The target is a bacterial HMA domain-containing protein.

Target sequence: MINEKIKIDGMSCGHCIMAVRKELSRLPLKIKDVSIGSAEIEYDEAKVTSDEIKKAINKAGYSIPDNLQG

Starting binder sequence: GVEERLERAFQFLLRRVEESEDPERAALLGMYLFAKRVERTMNDLEDRGLLSNEFARAILDFFDEKHAEMMRAVRRRLAQQ

In silico complex, binder last:
Amino acid sequence: MINEKIKIDGMSCGHCIMAVRKELSRLPLKIKDVSIGSAEIEYDEAKVTSDEIKKAINKAGYSIPDNLQG
Amino acid sequence: GVEERLERAFQFLLRRVEESEDPERAALLGMYLFAKRVERTMNDLEDRGLLSNEFARAILDFFDEKHAEMMRAVRRRLAQQ
Repeated sequence: MINEKIKIDGMSCGHCIMAVRKELSRLPLKIKDVSIGSAEIEYDEAKVTSDEIKKAINKAGYSIPDNLQG
Repeated sequence: GVEERLERAFQFLLRRVEESEDPERAALLGMYLFAKRVERTMNDLEDRGLLSNEFARAILDFFDEKHAEMMRAVRRRLAQQ
């Protein structure tokens, strides 16, 4: 199990929080917190990949900032 | 229960929009606060084993309904100015 806090660009309102939560809830992970600019999640790396998480954030309409670990 | 508490919280925030001189800003803050309240409620239910997938969807649909209701309230206020 991995616990990760992800920075999310483009979030500016409360609707954004529920939109992100809606898309993340389609994955087999636990959502601990979604706030303006971030999401904290817990997941099994054997069941969920970082790419799937990134795609869910993009589908909600937002993006994860570019970094070396992704 | 849960629905009654969430509805009461929403109605408080809606009243603040109805009374505000800046209904758009009041609605922005209000929907943020409501979203965080809904999130805490969902997390608490999940931690207690009371949040089925069906119930989670119902709560998210409830939020979408309230968001639409808030936007209608803002539109009515702007038409009155």

All structures and binding effects described here are predicted by computation, and none has been measured in a laboratory.

Trial 1. With the starting binder as the reference, what does E39M+N43W do?

Result: Predicted binding is greatly reduced. In the reference, binder Glu39 on helix 2 forms a salt bridge with target Arg21, while binder Asn43 hydrogen bonds to that arginine and to the backbone of target Lys32. The variant cannot be placed reliably on the target. Losing these polar groups is a plausible cause, but neither substitution can be blamed alone.

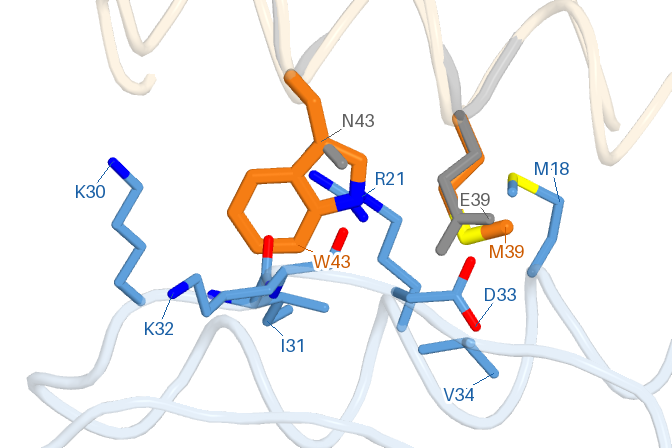
E39M+N43W is overlaid on the reference pose near target Arg21, Lys32 and Asp33, with old side chains gray, new ones orange and target residues blue. Dashes in these pictures mark polar contacts in a single prediction; some don't hold up in repeat predictions, and the text doesn't count them.

Trial 2. How does E39Q compare with the reference?

Result: This substitution is expected to help, and the variant becomes the reference. Binder Glu39 pairs with target Arg21 but also lies near the negative charge of target Asp33. Neutral Gln39 hydrogen bonds to both and keeps the bond to the backbone of target Val34. The gain probably comes from removing repulsion while preserving reach.

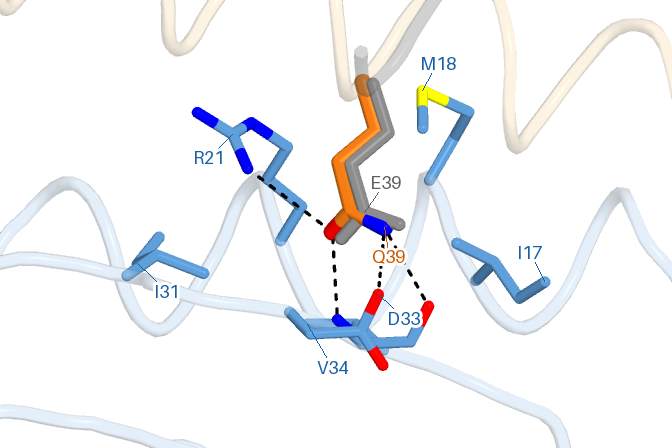
E39Q is shown with target Arg21, Asp33 and Val34.

Trial 3. What happens with K36R on helix 2?

Result: It is predicted to diminish binding, so Lys36 stays. Either binder side chain forms a salt bridge with target Asp33 and hydrogen bonds to target Ser35 and the Val34 backbone. Elsewhere, however, binder Ala35 loses contact with target Ile17 and Met18, and binder Phe63 with target His15. The bulkier arginine may disturb the wider fit.

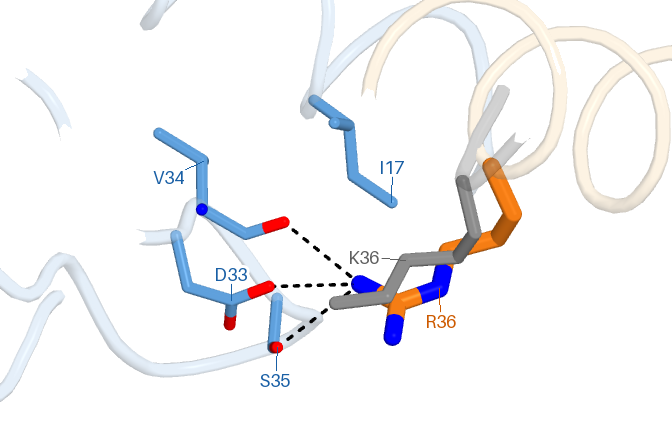
K36R appears beside target Asp33, Val34 and Ser35.

Trial 4. What is the effect of L60F on helix 3?

Result: Predicted binding is improved, and L60F joins E39Q in the reference. Binder Leu60 touches only Lys22 of the target, whereas Phe60 rests against Met18, Arg21, Lys22 and Ser25. The broad ring likely covers the nonpolar portions of these side chains on the target helix more fully.

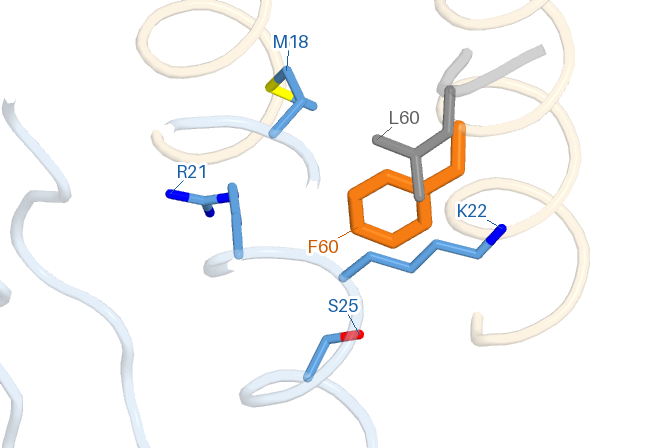
L60F is shown with target Met18, Arg21, Lys22 and Ser25.

Trial 5. How does N53H fare?

Result: Predicted binding is essentially unchanged, and the reference stands. Neither asparagine nor histidine at this binder position on helix 3 makes a lasting contact with the target, which probably explains the indifference.

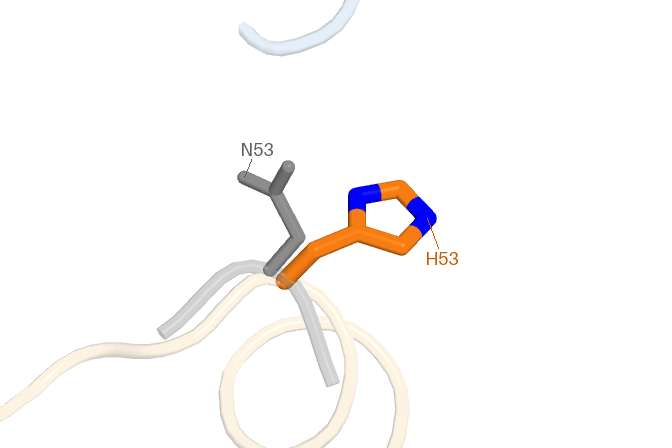
N53H is shown with no target residue near enough to draw.

Trial 6. What follows from M42L+H67Y?

Result: The pair is expected to make little difference and is not kept. Binder Leu42 leans on target Arg21 as methionine does, and binder Tyr67 takes over histidine's contact with target His15. Exchanging one nonpolar chain and one ring for similar groups seems to preserve the fit.

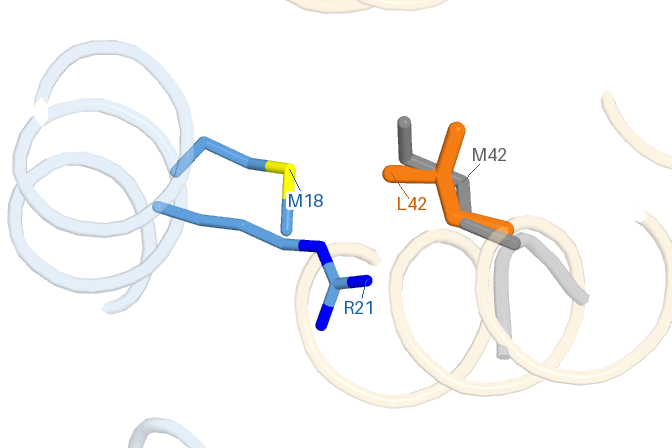
M42L appears near target Met18 and Arg21.

Trial 7. How does the binder respond to M42R+D47S?

Result: These substitutions are expected to hurt badly, and both are dropped. Binder Met42 lies against target Arg21, so Arg42 brings two positive charges together. Binder Ser47 also gives up the salt bridge that Asp47 makes with target Lys30. Repulsion and lost attraction may both contribute, though their shares cannot be separated.

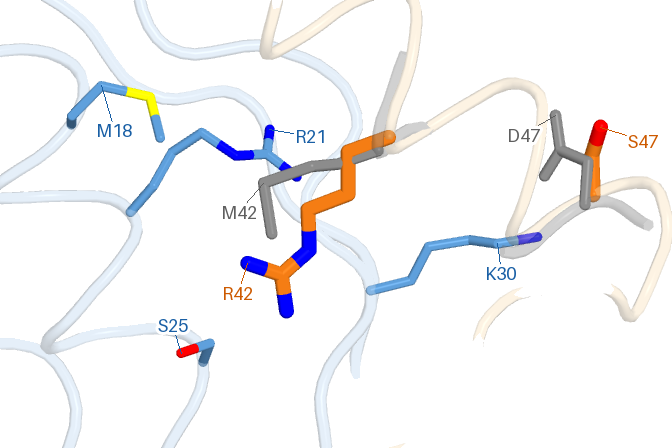
M42R+D47S is shown with target Arg21 and Lys30.

Trial 8. What does Q39N do?

Result: Predicted binding is reduced, so the reference keeps Gln39. Binder Asn39 still hydrogen bonds to target Arg21 but loses the links to target Asp33 and Val34. Being one carbon shorter, it apparently cannot span the target's helix and strand. A new bond from binder Asn43 to the backbone of target Ile31 does not seem to compensate.

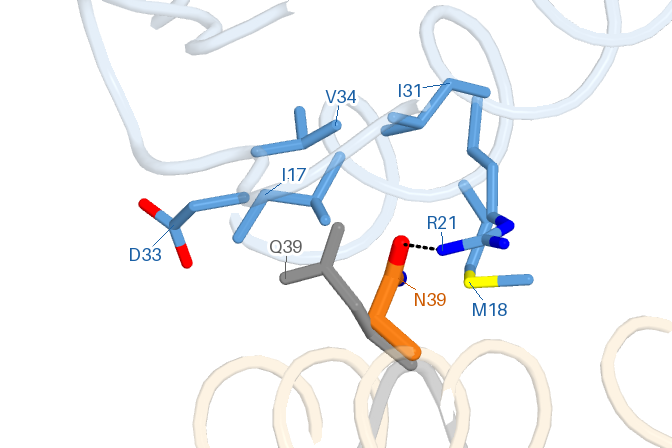
Q39N appears with target Arg21, Ile31, Asp33 and Val34.

Trial 9. What is the outcome of N43E?

Result: It is predicted to diminish binding sharply and is set aside. Binder Glu43 gains a salt bridge with target Arg21, but it sits near negative target Asp33 and loses asparagine's bond to the target Lys32 backbone. Binder Gln39 also loses its hydrogen bond to Asp33, and binder Met42 its contact with Arg21. As at position 39, a neutral amide seems to suit this patch of mixed charge better than an acid.

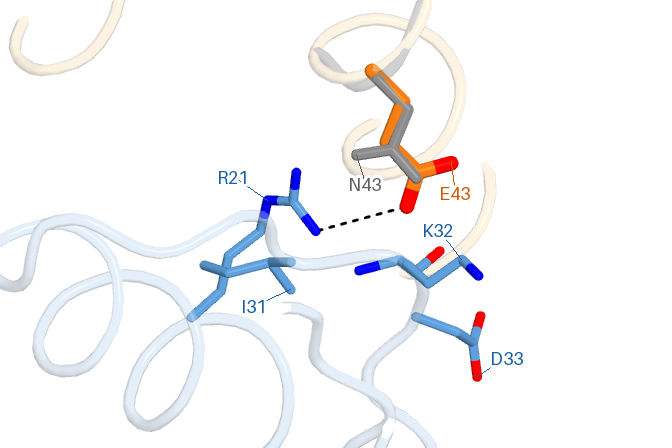
N43E is shown beside target Arg21, Lys32 and Asp33.

Trial 10. How does F60Y compare?

Result: Predicted binding stays about level, and Phe60 remains. Binder Tyr60 covers the same target residues and adds hydrogen bonds to target Arg21, including its backbone. These bonds may only repay the cost of taking the hydroxyl out of water, leaving the ring as the useful feature.

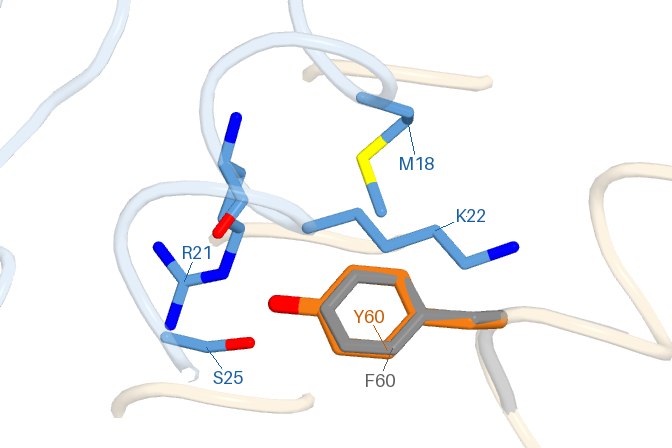
F60Y appears with target Met18, Arg21, Lys22 and Ser25.

Trial 11. What about F60E?

Result: This substitution is expected to hurt and is not adopted. Binder Glu60 keeps contact with target Lys22 but loses Met18, Arg21 and Ser25, although binder Asn43 gains a bond to the target Ile31 backbone. The small footprint resembles that of leucine, supporting the idea that aromatic coverage matters here.

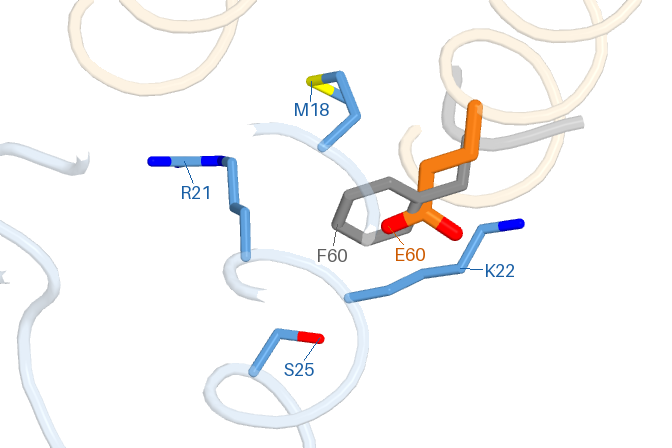
F60E is shown near target Met18, Arg21, Lys22 and Ser25.

Trial 12. What happens with N43F+E46Q?

Result: Predicted binding is severely reduced, and the reference is retained. Phenylalanine cannot supply the side-chain hydrogen bonds of binder Asn43, and glutamine lacks the charge with which binder Glu46 pairs with target Lys30. No dependable bound arrangement emerges, so the new contacts are unknown. As in trial 1, a large ring at position 43 is a suspect, but it is never tested alone.

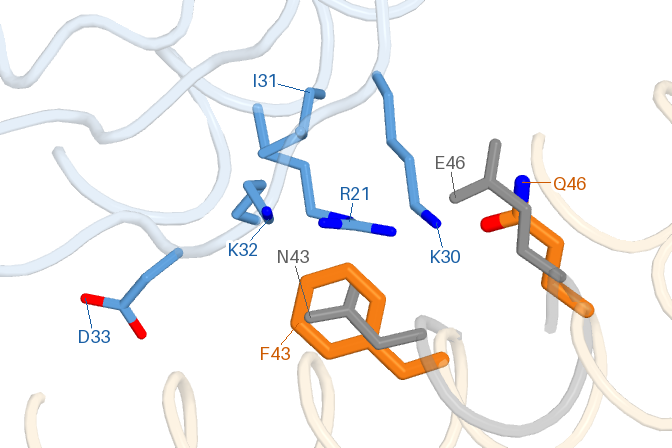
N43F+E46Q is shown with target Arg21, Lys30 and Lys32.

Trial 13. What is the effect of Y32V on helix 2?

Result: Little change in binding is predicted, so Tyr32 stays. The binder's tyrosine touches target Gly14, Ile17 and Ile36, while valine touches target Cys13 and Gly14. One patch of contact may stand in for the other, suggesting that a ring is optional here.

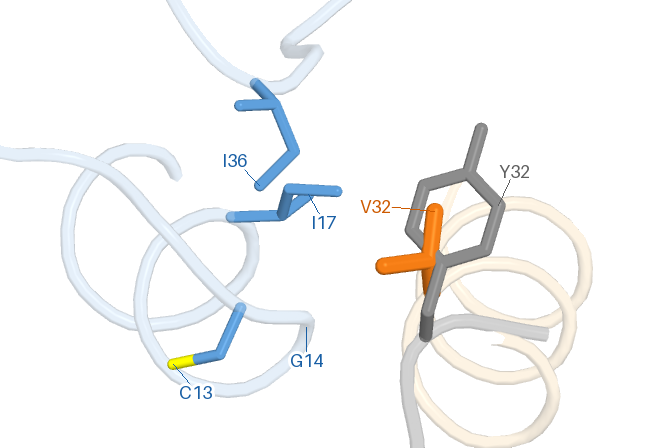
Y32V appears with target Cys13, Gly14, Ile17 and Ile36.

Trial 14. How does L28H+R57F fare?

Result: The pair is predicted to boost binding, and both substitutions enter the reference. On binder helix 2, His28 keeps leucine's contact with target Cys13 and adds a hydrogen bond to the backbone of Ser12 in the same target loop. On helix 3, Arg57 has no persistent partner in the outgoing reference, whereas Phe57 lies against target Lys22 and Arg26. Either change, or both, could supply the gain.

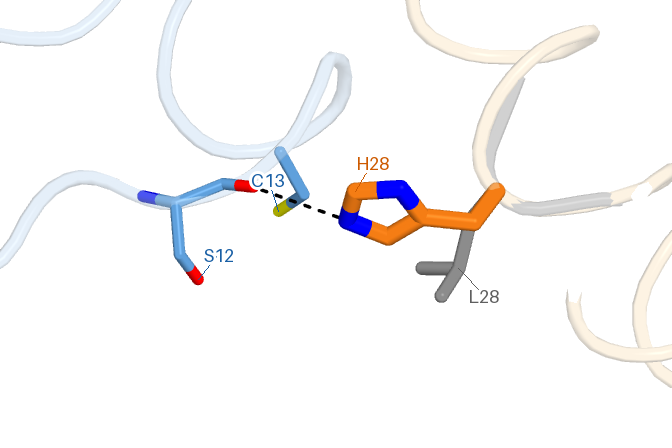
L28H is shown beside target Ser12 and Cys13.

Trial 15. What does F57E do?

Result: Predicted binding is roughly unchanged, and Phe57 is kept. Binder Glu57 only grazes target Lys22 and Arg26, so the ring's contacts appear dispensable. Attraction to those positive residues might offset the lost packing. Alternatively, the previous gain may owe more to binder His28 or to the removal of Arg57.

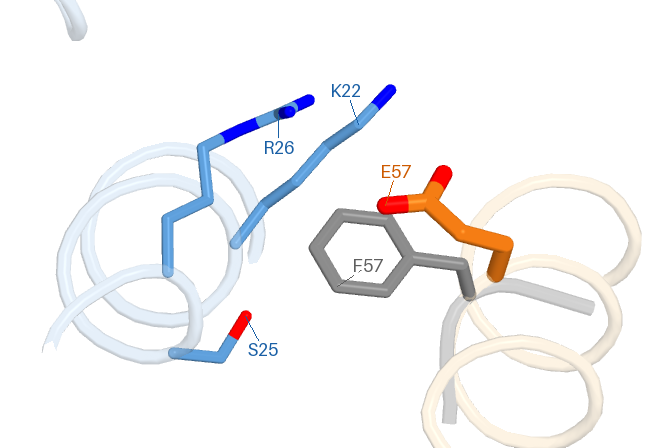
F57E appears near target Lys22, Ser25 and Arg26.

Trial 16. What follows from K36T+F60L?

Result: The combination is expected to hurt and is not carried forward. Binder Thr36 loses lysine's links to target Asp33, Val34 and Ser35, while binder Leu60 reaches only target Lys22. Binder Ala35 also parts from target Ile17, and binder Gln39 loses its bond to Asp33. A new salt bridge between binder Asp61 and target Lys22 appears insufficient to make up for this. Trial 4 suggests that F60L contributes, but the cost of K36T alone is unknown.

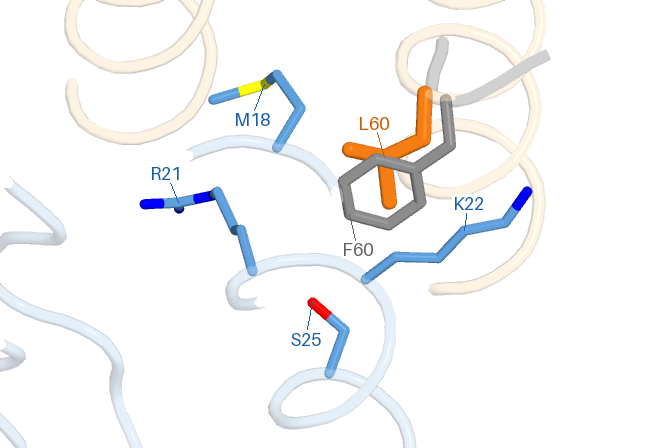
F60L is shown with target Met18, Arg21, Lys22 and Ser25.

Trial 17. How does the binder respond to H67N?

Result: It is expected neither to help nor to hurt appreciably, and His67 stays. The binder's histidine rests against target His15, which asparagine scarcely reaches. Together with trial 6, this suggests that the contact contributes little.

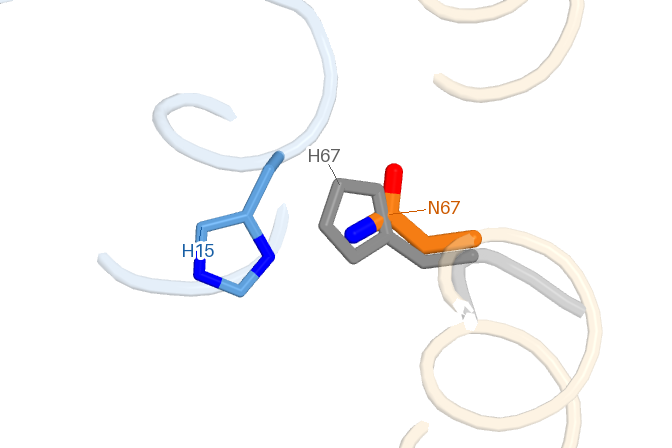
H67N appears beside target His15.

Which design is best overall?

The best is the reference carrying L28H+E39Q+R57F+L60F, whose predicted binding is greatly improved over that of the starting binder.

Its sequence: GVEERLERAFQFLLRRVEESEDPERAAHLGMYLFAKRVQRTMNDLEDRGLLSNEFAFAIFDFFDEKHAEMMRAVRRRLAQQ

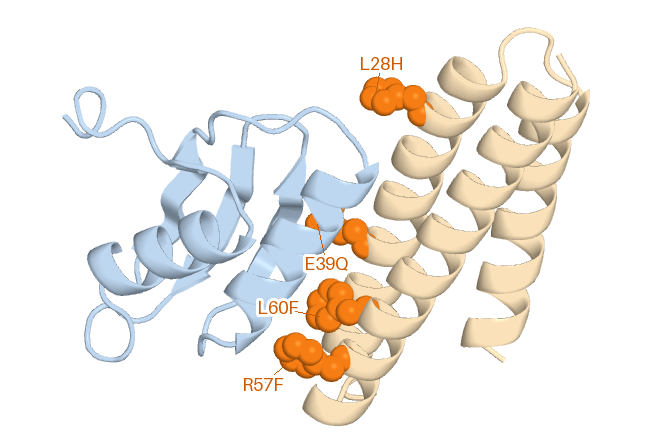
The whole final complex is shown with the target pale blue, the binder pale orange and the side chains that differ from the start as orange spheres.

What does this target want from a binder?

On binder helix 2, the predictions favor neutral amides facing the mixed charges of target Arg21 and Asp33. Glutamine at position 39 is long enough to bond to both, and asparagine at 43 links Arg21 to the target backbone. Lysine is preferred to arginine at binder position 36, against the target strand. On helix 3, they favor an aromatic ring at position 60, either phenylalanine or tyrosine, spread across target Met18, Arg21, Lys22 and Ser25.

Evidence from paired substitutions also supports binder His28 together with Phe57, although glutamate does about as well at 57. With the same caution, it supports keeping a nonpolar residue at 42 and acidic residues near target Lys30. Binder positions 32, 53 and 67 tolerate the replacements tried.

The predictions argue against acids at binder positions 39, 43 and 60, a shorter amide at 39 and loss of the ring at 60. Less certainly, they also disfavor a bulky ring at 43 and a positive charge at 42, next to target Arg21.